# Side-chain replacements in a nanobody against a DUF86 protein

Target, a bacterial DUF86 domain-containing protein: MKSNKTYLQHILEMISRIESATSGGKDAFVGSALHQDAVLRNLHTMTETTQRLSADFKKSNPEIEWATLAAFRNVLVHDYLGIDIEVVWAVVTKDIPDFKGKISKILSDLA

Starting nanobody: DVQLVESGGGLVQPGGSLRLSCAASESIIVKSPMAWYRQGPGEQRELVAVITVLGSKQYADSVKGRFTISRDNAKNMVYLLMSNLRPEDTAVYYCNRYNKSPWGQGTQVTVSS

Predicted starting complex, target first:
Amino acid sequence: MKSNKTYLQHILEMISRIESATSGGKDAFVGSALHQDAVLRNLHTMTETTQRLSADFKKSNPEIEWATLAAFRNVLVHDYLGIDIEVVWAVVTKDIPDFKGKISKILSDLA
Amino acid sequence: DVQLVESGGGLVQPGGSLRLSCAASESIIVKSPMAWYRQGPGEQRELVAVITVLGSKQYADSVKGRFTISRDNAKNMVYLLMSNLRPEDTAVYYCNRYNKSPWGQGTQVTVSS
């Protein structure tokens, strides 16, 4: 059984892969099925990994909207083809930086 | 085909509060950024608040600290809690998903003494 610390490290790794796949800007992202698939894959794995964090850990970190992450994971699993790629770009540019910052701070505090 | 219906507007005194509601016809609140916009008389529609897919919240500088956007995914609802209202907040308020047509009819907020 992996620790909460290990899961947080995996989340940051998946974010790093998302960042790499979107570093070319919006037009490049919208025009590349390869980068779109990489981002969707890592968003799915990232949100699934958040579900493995312990209940007590999530309770101690309420600044992260855990239920919203779970709801988004369900969209990625059950409505994959219905996801608007503009929404994916918005998640990457508007959500991921904030989420990364929160995860990084929590990880730093555990060290 | 998604329908968004705004409600909760009204006449309120300066310093007062209102809670606007945005009802969605289906489960799109978790699939899209949601936003509140407003348009005063003779003005362009301006962005007021955004709640992102993963729950980050952003506000226009003119409303920071006074307005709060929120959502209830189970009810397919988005809200705008407006506190310490000022006459310049007078406008028709619209709920929209990432500035997509078509727009609803909006809900009028009037702040006057």

The site was mostly helical, with a nonpolar patch of target Leu69, Phe72 and Val91 and the acidic residues Asp79, Asp84, Asp95 and Asp98 around it. The nanobody made contact through all three binding loops, CDR1 to CDR3. Numbering is sequential along each chain, rather than by an antibody scheme.

All structures and binding outcomes were computed, and none was measured experimentally. Each step made one replacement in the parent sequence, the best design up to that point, and was compared with it.

## Step 1: leucine 54 to tyrosine

Binder Leu54, in CDR2, lay against target Leu69, Phe72, Val91 and Asp95, and its backbone hydrogen-bonded to Asp95. The model said tyrosine weakened the interface, and the replacement was dropped. The variant could not be placed reliably, but the larger, rigid ring may have fitted this patch poorly.

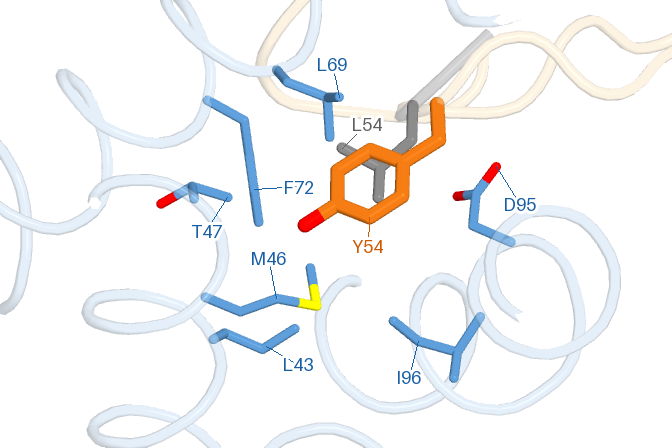
Leucine 54 (gray) to tyrosine (orange), with target residues including Leu69, Phe72 and Asp95 in blue. These views use one predicted model apiece and draw its polar contacts as dashes; the discussion ignores those that don't recur across predictions.

## Step 2: lysine 31 to arginine

Binder Lys31, in CDR1, rested on target Val75 and formed a salt bridge with Asp79. With arginine, the binder was predicted to bind about as strongly, so lysine stayed. Arginine kept those interactions and packed against Asp79 too, while binder Pro33 lost contact with target Val87. Either positive side chain seemed to serve.

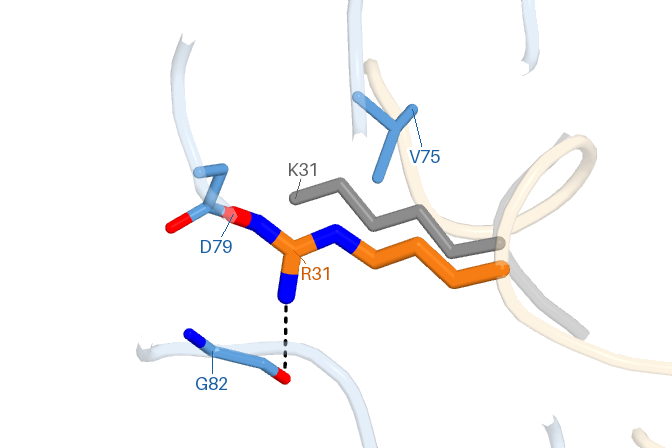
Lysine 31 to arginine, with target Val75, Asp79 and Gly82.

## Step 3: lysine 100 to arginine

Binder Lys100, in CDR3, formed a salt bridge with Asp84 in a target loop. Predicted affinity stayed roughly flat with arginine, and the parent sequence stood. The bridge survived, although binder Pro33 again left target Val87. Arginine's broader charged group apparently added little.

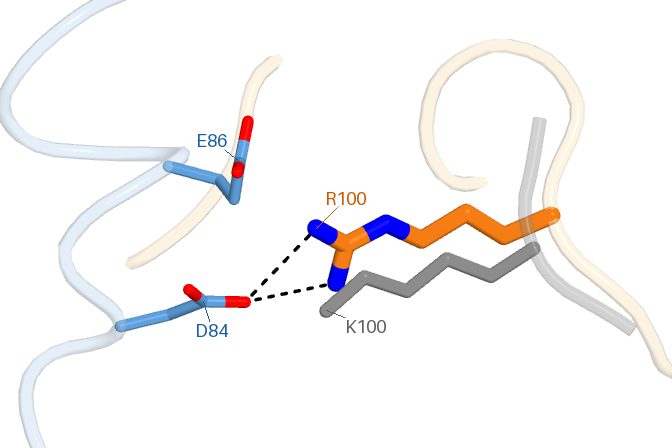
Lysine 100 to arginine, with target Asp84 and Glu86.

## Step 4: glycine 55 to serine

Binder Gly55, in CDR2, only grazed target Glu65, Thr68 and Asp95. The model said serine strengthened the interface, and this variant became the parent sequence. Ser55 packed against Glu65 and hydrogen-bonded to it, while binder Lys57 gained a salt bridge to the same glutamate. A small hydroxyl side chain probably helped by engaging a carboxylate that glycine had left largely unused.

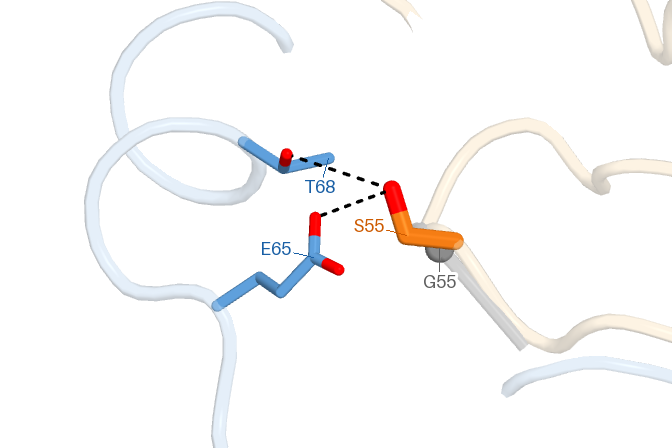
Glycine 55 to serine, with target Glu65 and Thr68.

## Step 5: leucine 54 to serine

Binder Leu54 still covered target Leu69, Phe72 and Val91 and bonded to Asp95 through its backbone. With serine there, the binder was predicted to bind far less strongly, and leucine was retained. No dependable pose emerged. Serine was probably too small and polar to cover the patch; together with the tyrosine result, this suggested that both shape and nonpolar character mattered.

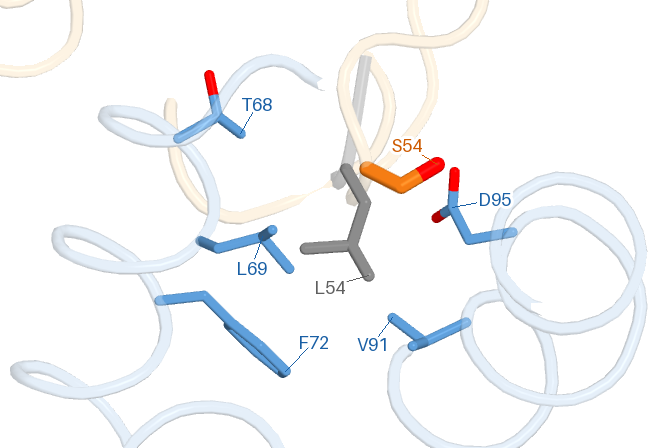
Leucine 54 to serine, laid onto the parent's pose, with target Leu69, Phe72 and Val91.

## Step 6: valine 53 to aspartate

Binder Val53, in CDR2, sat against target Phe72 and Val91. Predicted affinity fell sharply with aspartate, which was discarded. The model settled on no trustworthy arrangement. Burying a carboxylate against nonpolar side chains is costly, and nearby target Asp95 may have added repulsion.

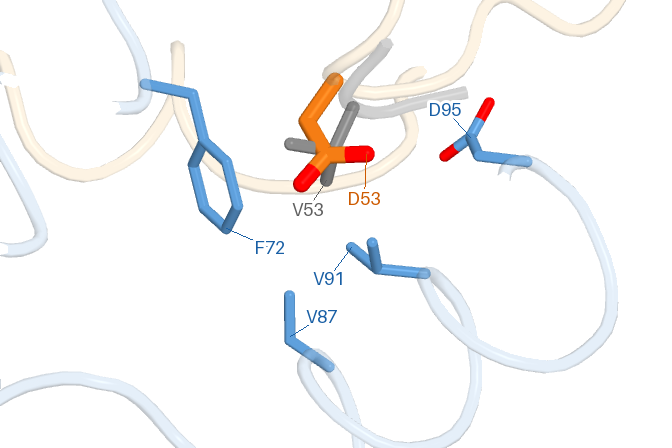
Valine 53 to aspartate, laid onto the parent's pose, with target Phe72, Val91 and Asp95.

## Step 7: serine 56 to proline

Binder Ser56, in CDR2, hydrogen-bonded to target Asp95 in this parent sequence. The model said proline greatly weakened the interface, so serine stayed. The binding geometry was left uncertain. Proline has neither a hydroxyl nor a backbone NH to offer a carboxylate, and its ring may also have distorted the loop.

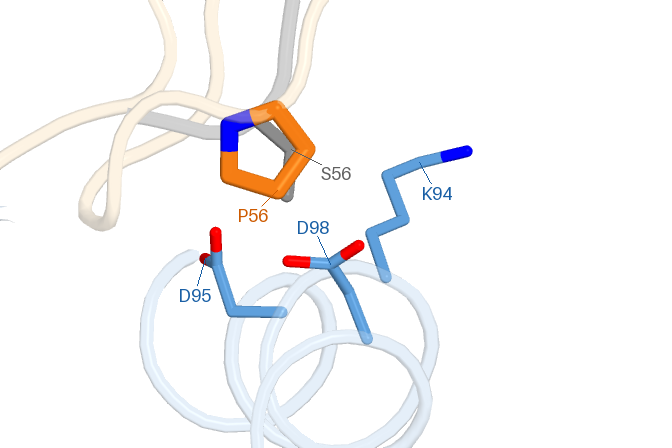
Serine 56 to proline, with target Lys94, Asp95 and Asp98.

## Step 8: threonine 52 to tyrosine

Binder Thr52, in CDR2, hydrogen-bonded to target Asp95. With tyrosine, the binder was predicted to bind far more strongly, and the replacement was carried forward. Tyr52 gave up that bond and lay against target Ala90 and Lys94. Meanwhile, the backbones of binder Ser55 and Ser56 gained hydrogen bonds to Asp95, and Ser56 bonded to the backbone of Lys94. The ring probably suited the methyl group of alanine and the hydrocarbon stem of lysine, and may have helped the loop settle around Asp95.

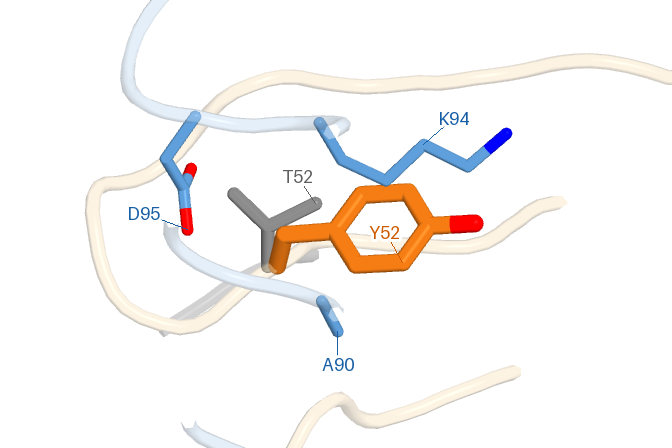
Threonine 52 to tyrosine, with target Ala90, Lys94 and Asp95.

## Step 9: valine 30 to proline

Binder Val30, in CDR1, touched target Ala71 and Val75. Predicted affinity held about level with proline, and valine remained. Pro30 kept the contact with Val75 but lost Ala71, suggesting that a compact nonpolar residue was enough and that Ala71 contributed little.

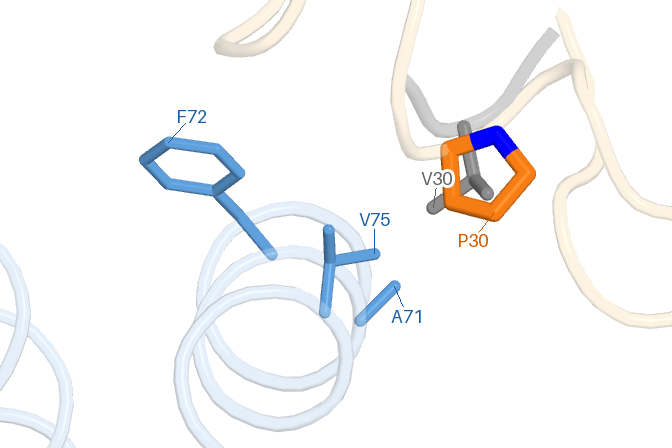
Valine 30 to proline, with target Ala71, Phe72 and Val75.

## Step 10: lysine 31 to arginine

In the parent sequence that now carried Ser55 and Tyr52, binder Lys31 still leaned on target Val75 and paired with Asp79. The model said arginine left the interface about as strong, and it was not adopted. It reproduced both interactions, presumably because it also carries a positive charge on a long stem.

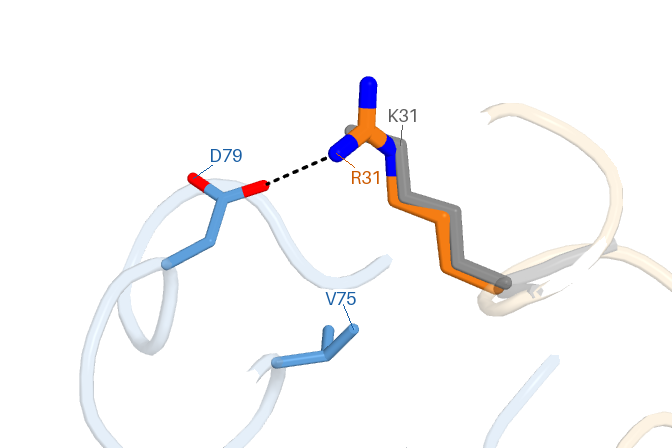
Lysine 31 to arginine, with target Val75 and Asp79.

## Step 11: tyrosine 52 to leucine

Binder Tyr52 lay across target Ala90 and Lys94. With leucine, the binder was predicted to bind much less strongly, so tyrosine was kept. Leu52 touched Lys94 and Asp95 but missed Ala90. Binder Ser56 lost its bond to the Lys94 backbone and gained one to target Asp98. Nonpolar character alone seemed insufficient, perhaps because leucine lacked the ring's reach and flat face.

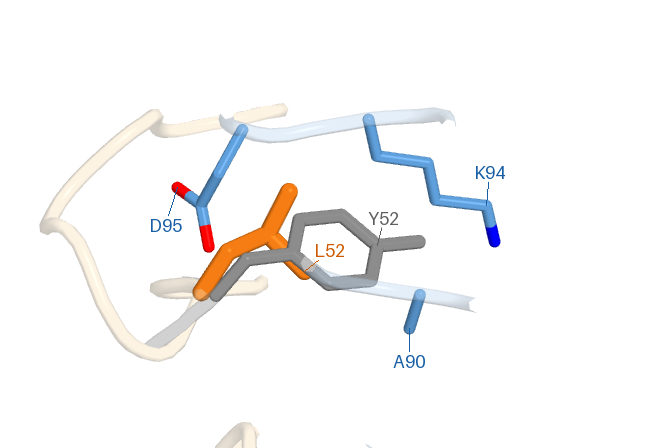
Tyrosine 52 to leucine, with target Ala90, Lys94 and Asp95.

## Step 12: serine 56 to threonine

Binder Ser56 packed against target Asp95, bonded to it through side chain and backbone, and also bonded to the Lys94 backbone. Predicted affinity barely moved with threonine, and serine stayed. Thr56 kept the Asp95 interactions, lost the Lys94 bond and added packing against target Asp98. Preserving the hydroxyl and backbone NH was probably what mattered.

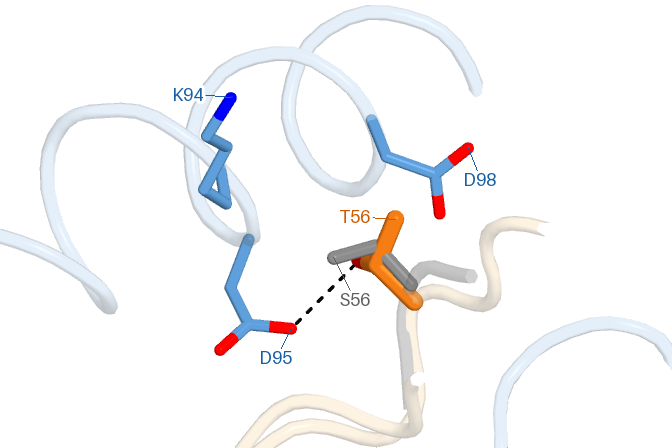
Serine 56 to threonine, with target Lys94, Asp95 and Asp98.

## Step 13: tyrosine 52 to glutamate

The ring of binder Tyr52 rested on target Ala90 and Lys94. The model said glutamate weakened the interface, and the parent sequence was unchanged. Glu52 touched Lys94 without forming a salt bridge, lost Ala90 and brought its negative charge close to target Asp95. Lost ring packing and repulsion probably both contributed, though the contacts did not explain why leucine had fared worse.

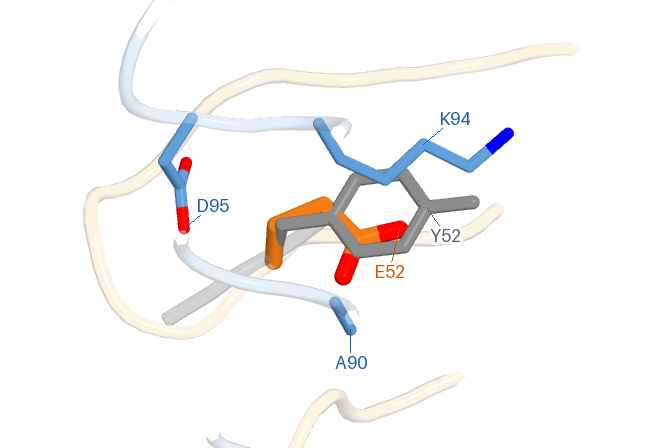
Tyrosine 52 to glutamate, with target Ala90, Lys94 and Asp95.

## Step 14: proline 33 to threonine

Binder Pro33, in CDR1, packed against target Val87. With threonine, the binder was predicted to bind more strongly, and this became the parent sequence. Thr33 only brushed Val87 and Ala90, so direct contacts did not account for the gain. Removing proline's backbone constraint may have let the loop sit more comfortably.

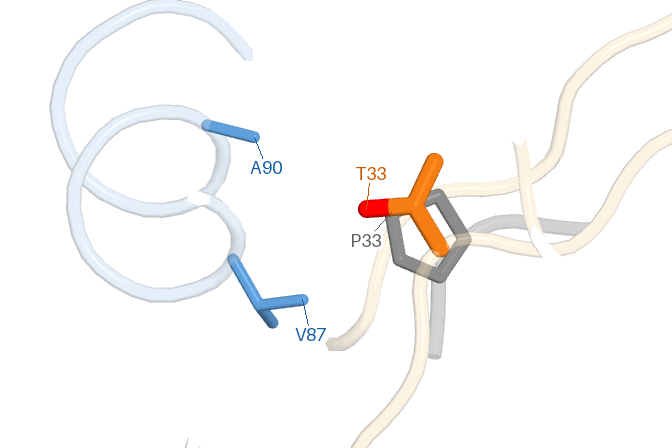
Proline 33 to threonine, with target Val87 and Ala90.

## Step 15: serine 55 to tyrosine

Binder Ser55 packed against and hydrogen-bonded to target Glu65, while its backbone bonded to Asp95. Predicted affinity dropped steeply with tyrosine, which was set aside. Tyr55 lay against Glu65 and target Thr68 but made neither hydrogen bond. Its hydroxyl was probably too far from the backbone to stand in for serine's, and its bulk may have displaced the loop.

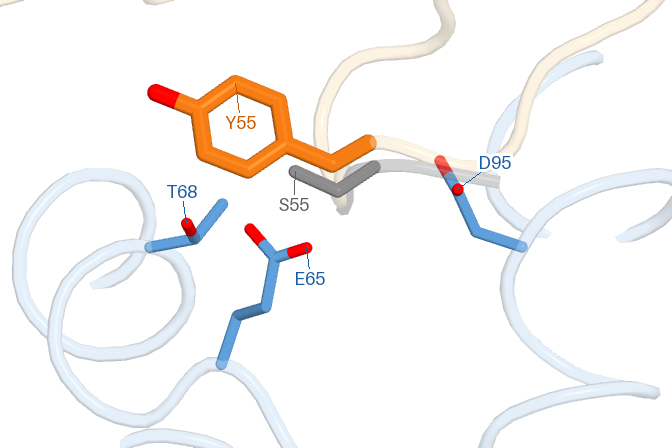
Serine 55 to tyrosine, with target Glu65, Thr68 and Asp95.

## Step 16: tyrosine 52 to aspartate

Binder Tyr52 still contacted target Ala90 and Lys94. The model said aspartate severely weakened the interface, and tyrosine remained. No reliable pose was obtained. As with glutamate, the likely costs were loss of the ring and a negative charge near target Asp95, here on a shorter side chain with less surface for packing.

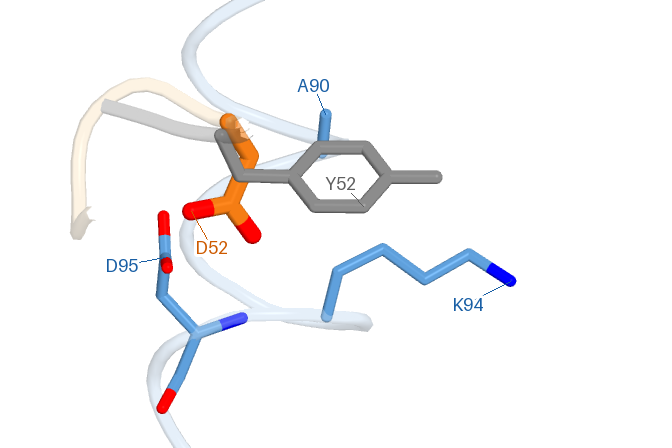
Tyrosine 52 to aspartate, laid onto the parent's pose, with target Ala90, Lys94 and Asp95.

## Step 17: lysine 31 to arginine

With Thr33 now nearby, binder Lys31 continued to touch target Val75 and form its salt bridge with Asp79. The arginine variant was predicted to bind about as strongly, so lysine was retained. The contacts were the same, and the two residues again appeared interchangeable.

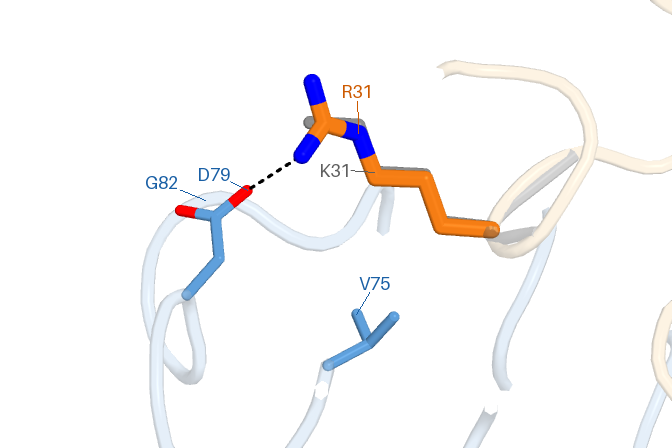
Lysine 31 to arginine, with target Val75, Asp79 and Gly82.

## Step 18: tyrosine 52 to phenylalanine

Binder Tyr52 packed against target Ala90 and Lys94. Predicted affinity was essentially unchanged with phenylalanine, which lacks only the hydroxyl, and the parent sequence stood. Phe52 made the same contacts. Set beside the threonine, leucine and acidic variants, this pointed to the aromatic ring as the useful feature.

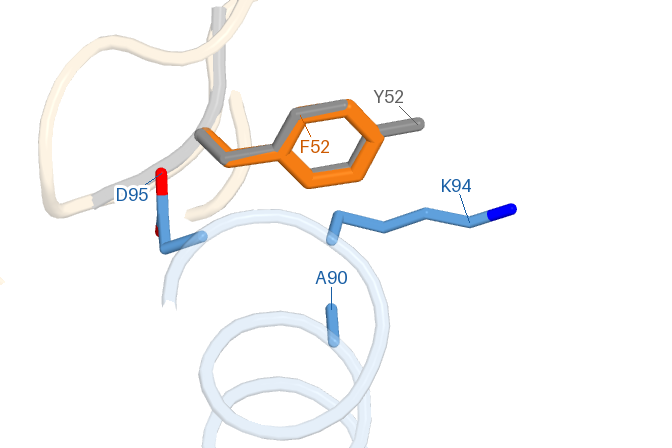
Tyrosine 52 to phenylalanine, with target Ala90, Lys94 and Asp95.

## The resulting design

Best sequence overall: DVQLVESGGGLVQPGGSLRLSCAASESIIVKSTMAWYRQGPGEQRELVAVIYVLSSKQYADSVKGRFTISRDNAKNMVYLLMSNLRPEDTAVYYCNRYNKSPWGQGTQVTVSS

It carried glycine 55 to serine, threonine 52 to tyrosine and proline 33 to threonine. Its interface was modelled with confidence, and it was predicted to bind far more strongly than the starting nanobody.

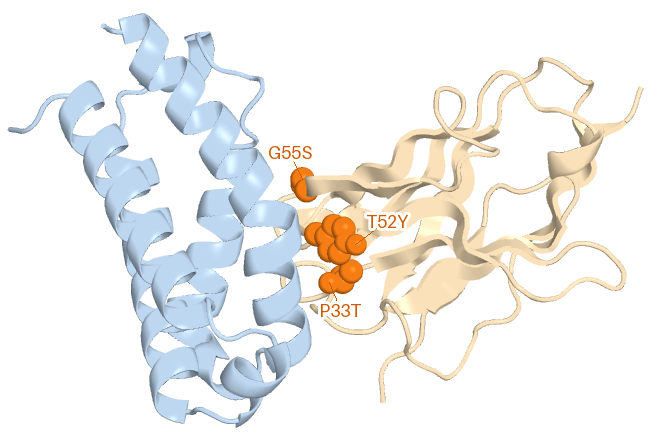
The whole final complex, with the target pale blue, the binder pale orange and the side chains that differ from the start as orange spheres.

## What this target wants from a binder

The predictions favored an interface carried by CDR2. Binder position 52 wanted an aromatic ring, tyrosine or phenylalanine, over target Ala90 and Lys94. Binder Val53 and Leu54 supplied aliphatic cover for target Phe72 and Val91, with Leu54 also reaching Leu69. Small hydroxyl residues suited the next positions: serine at 55 for target Glu65, and serine or threonine at 56 for target Asp95, which also accepted hydrogen bonds from the loop's backbone.

Around this core, binder Lys31, Lys57 and Lys100 paired with target Asp79, Glu65 and Asp84, respectively. Arginine did about as well at binder positions 31 and 100, as did proline at 30. Threonine was preferred to proline at 33, for reasons that remained unclear.

The predictions argued against acidic residues at binder positions 52 and 53, leucine at 52, serine at 54, the bulk of tyrosine at 54 or 55, and proline at 56.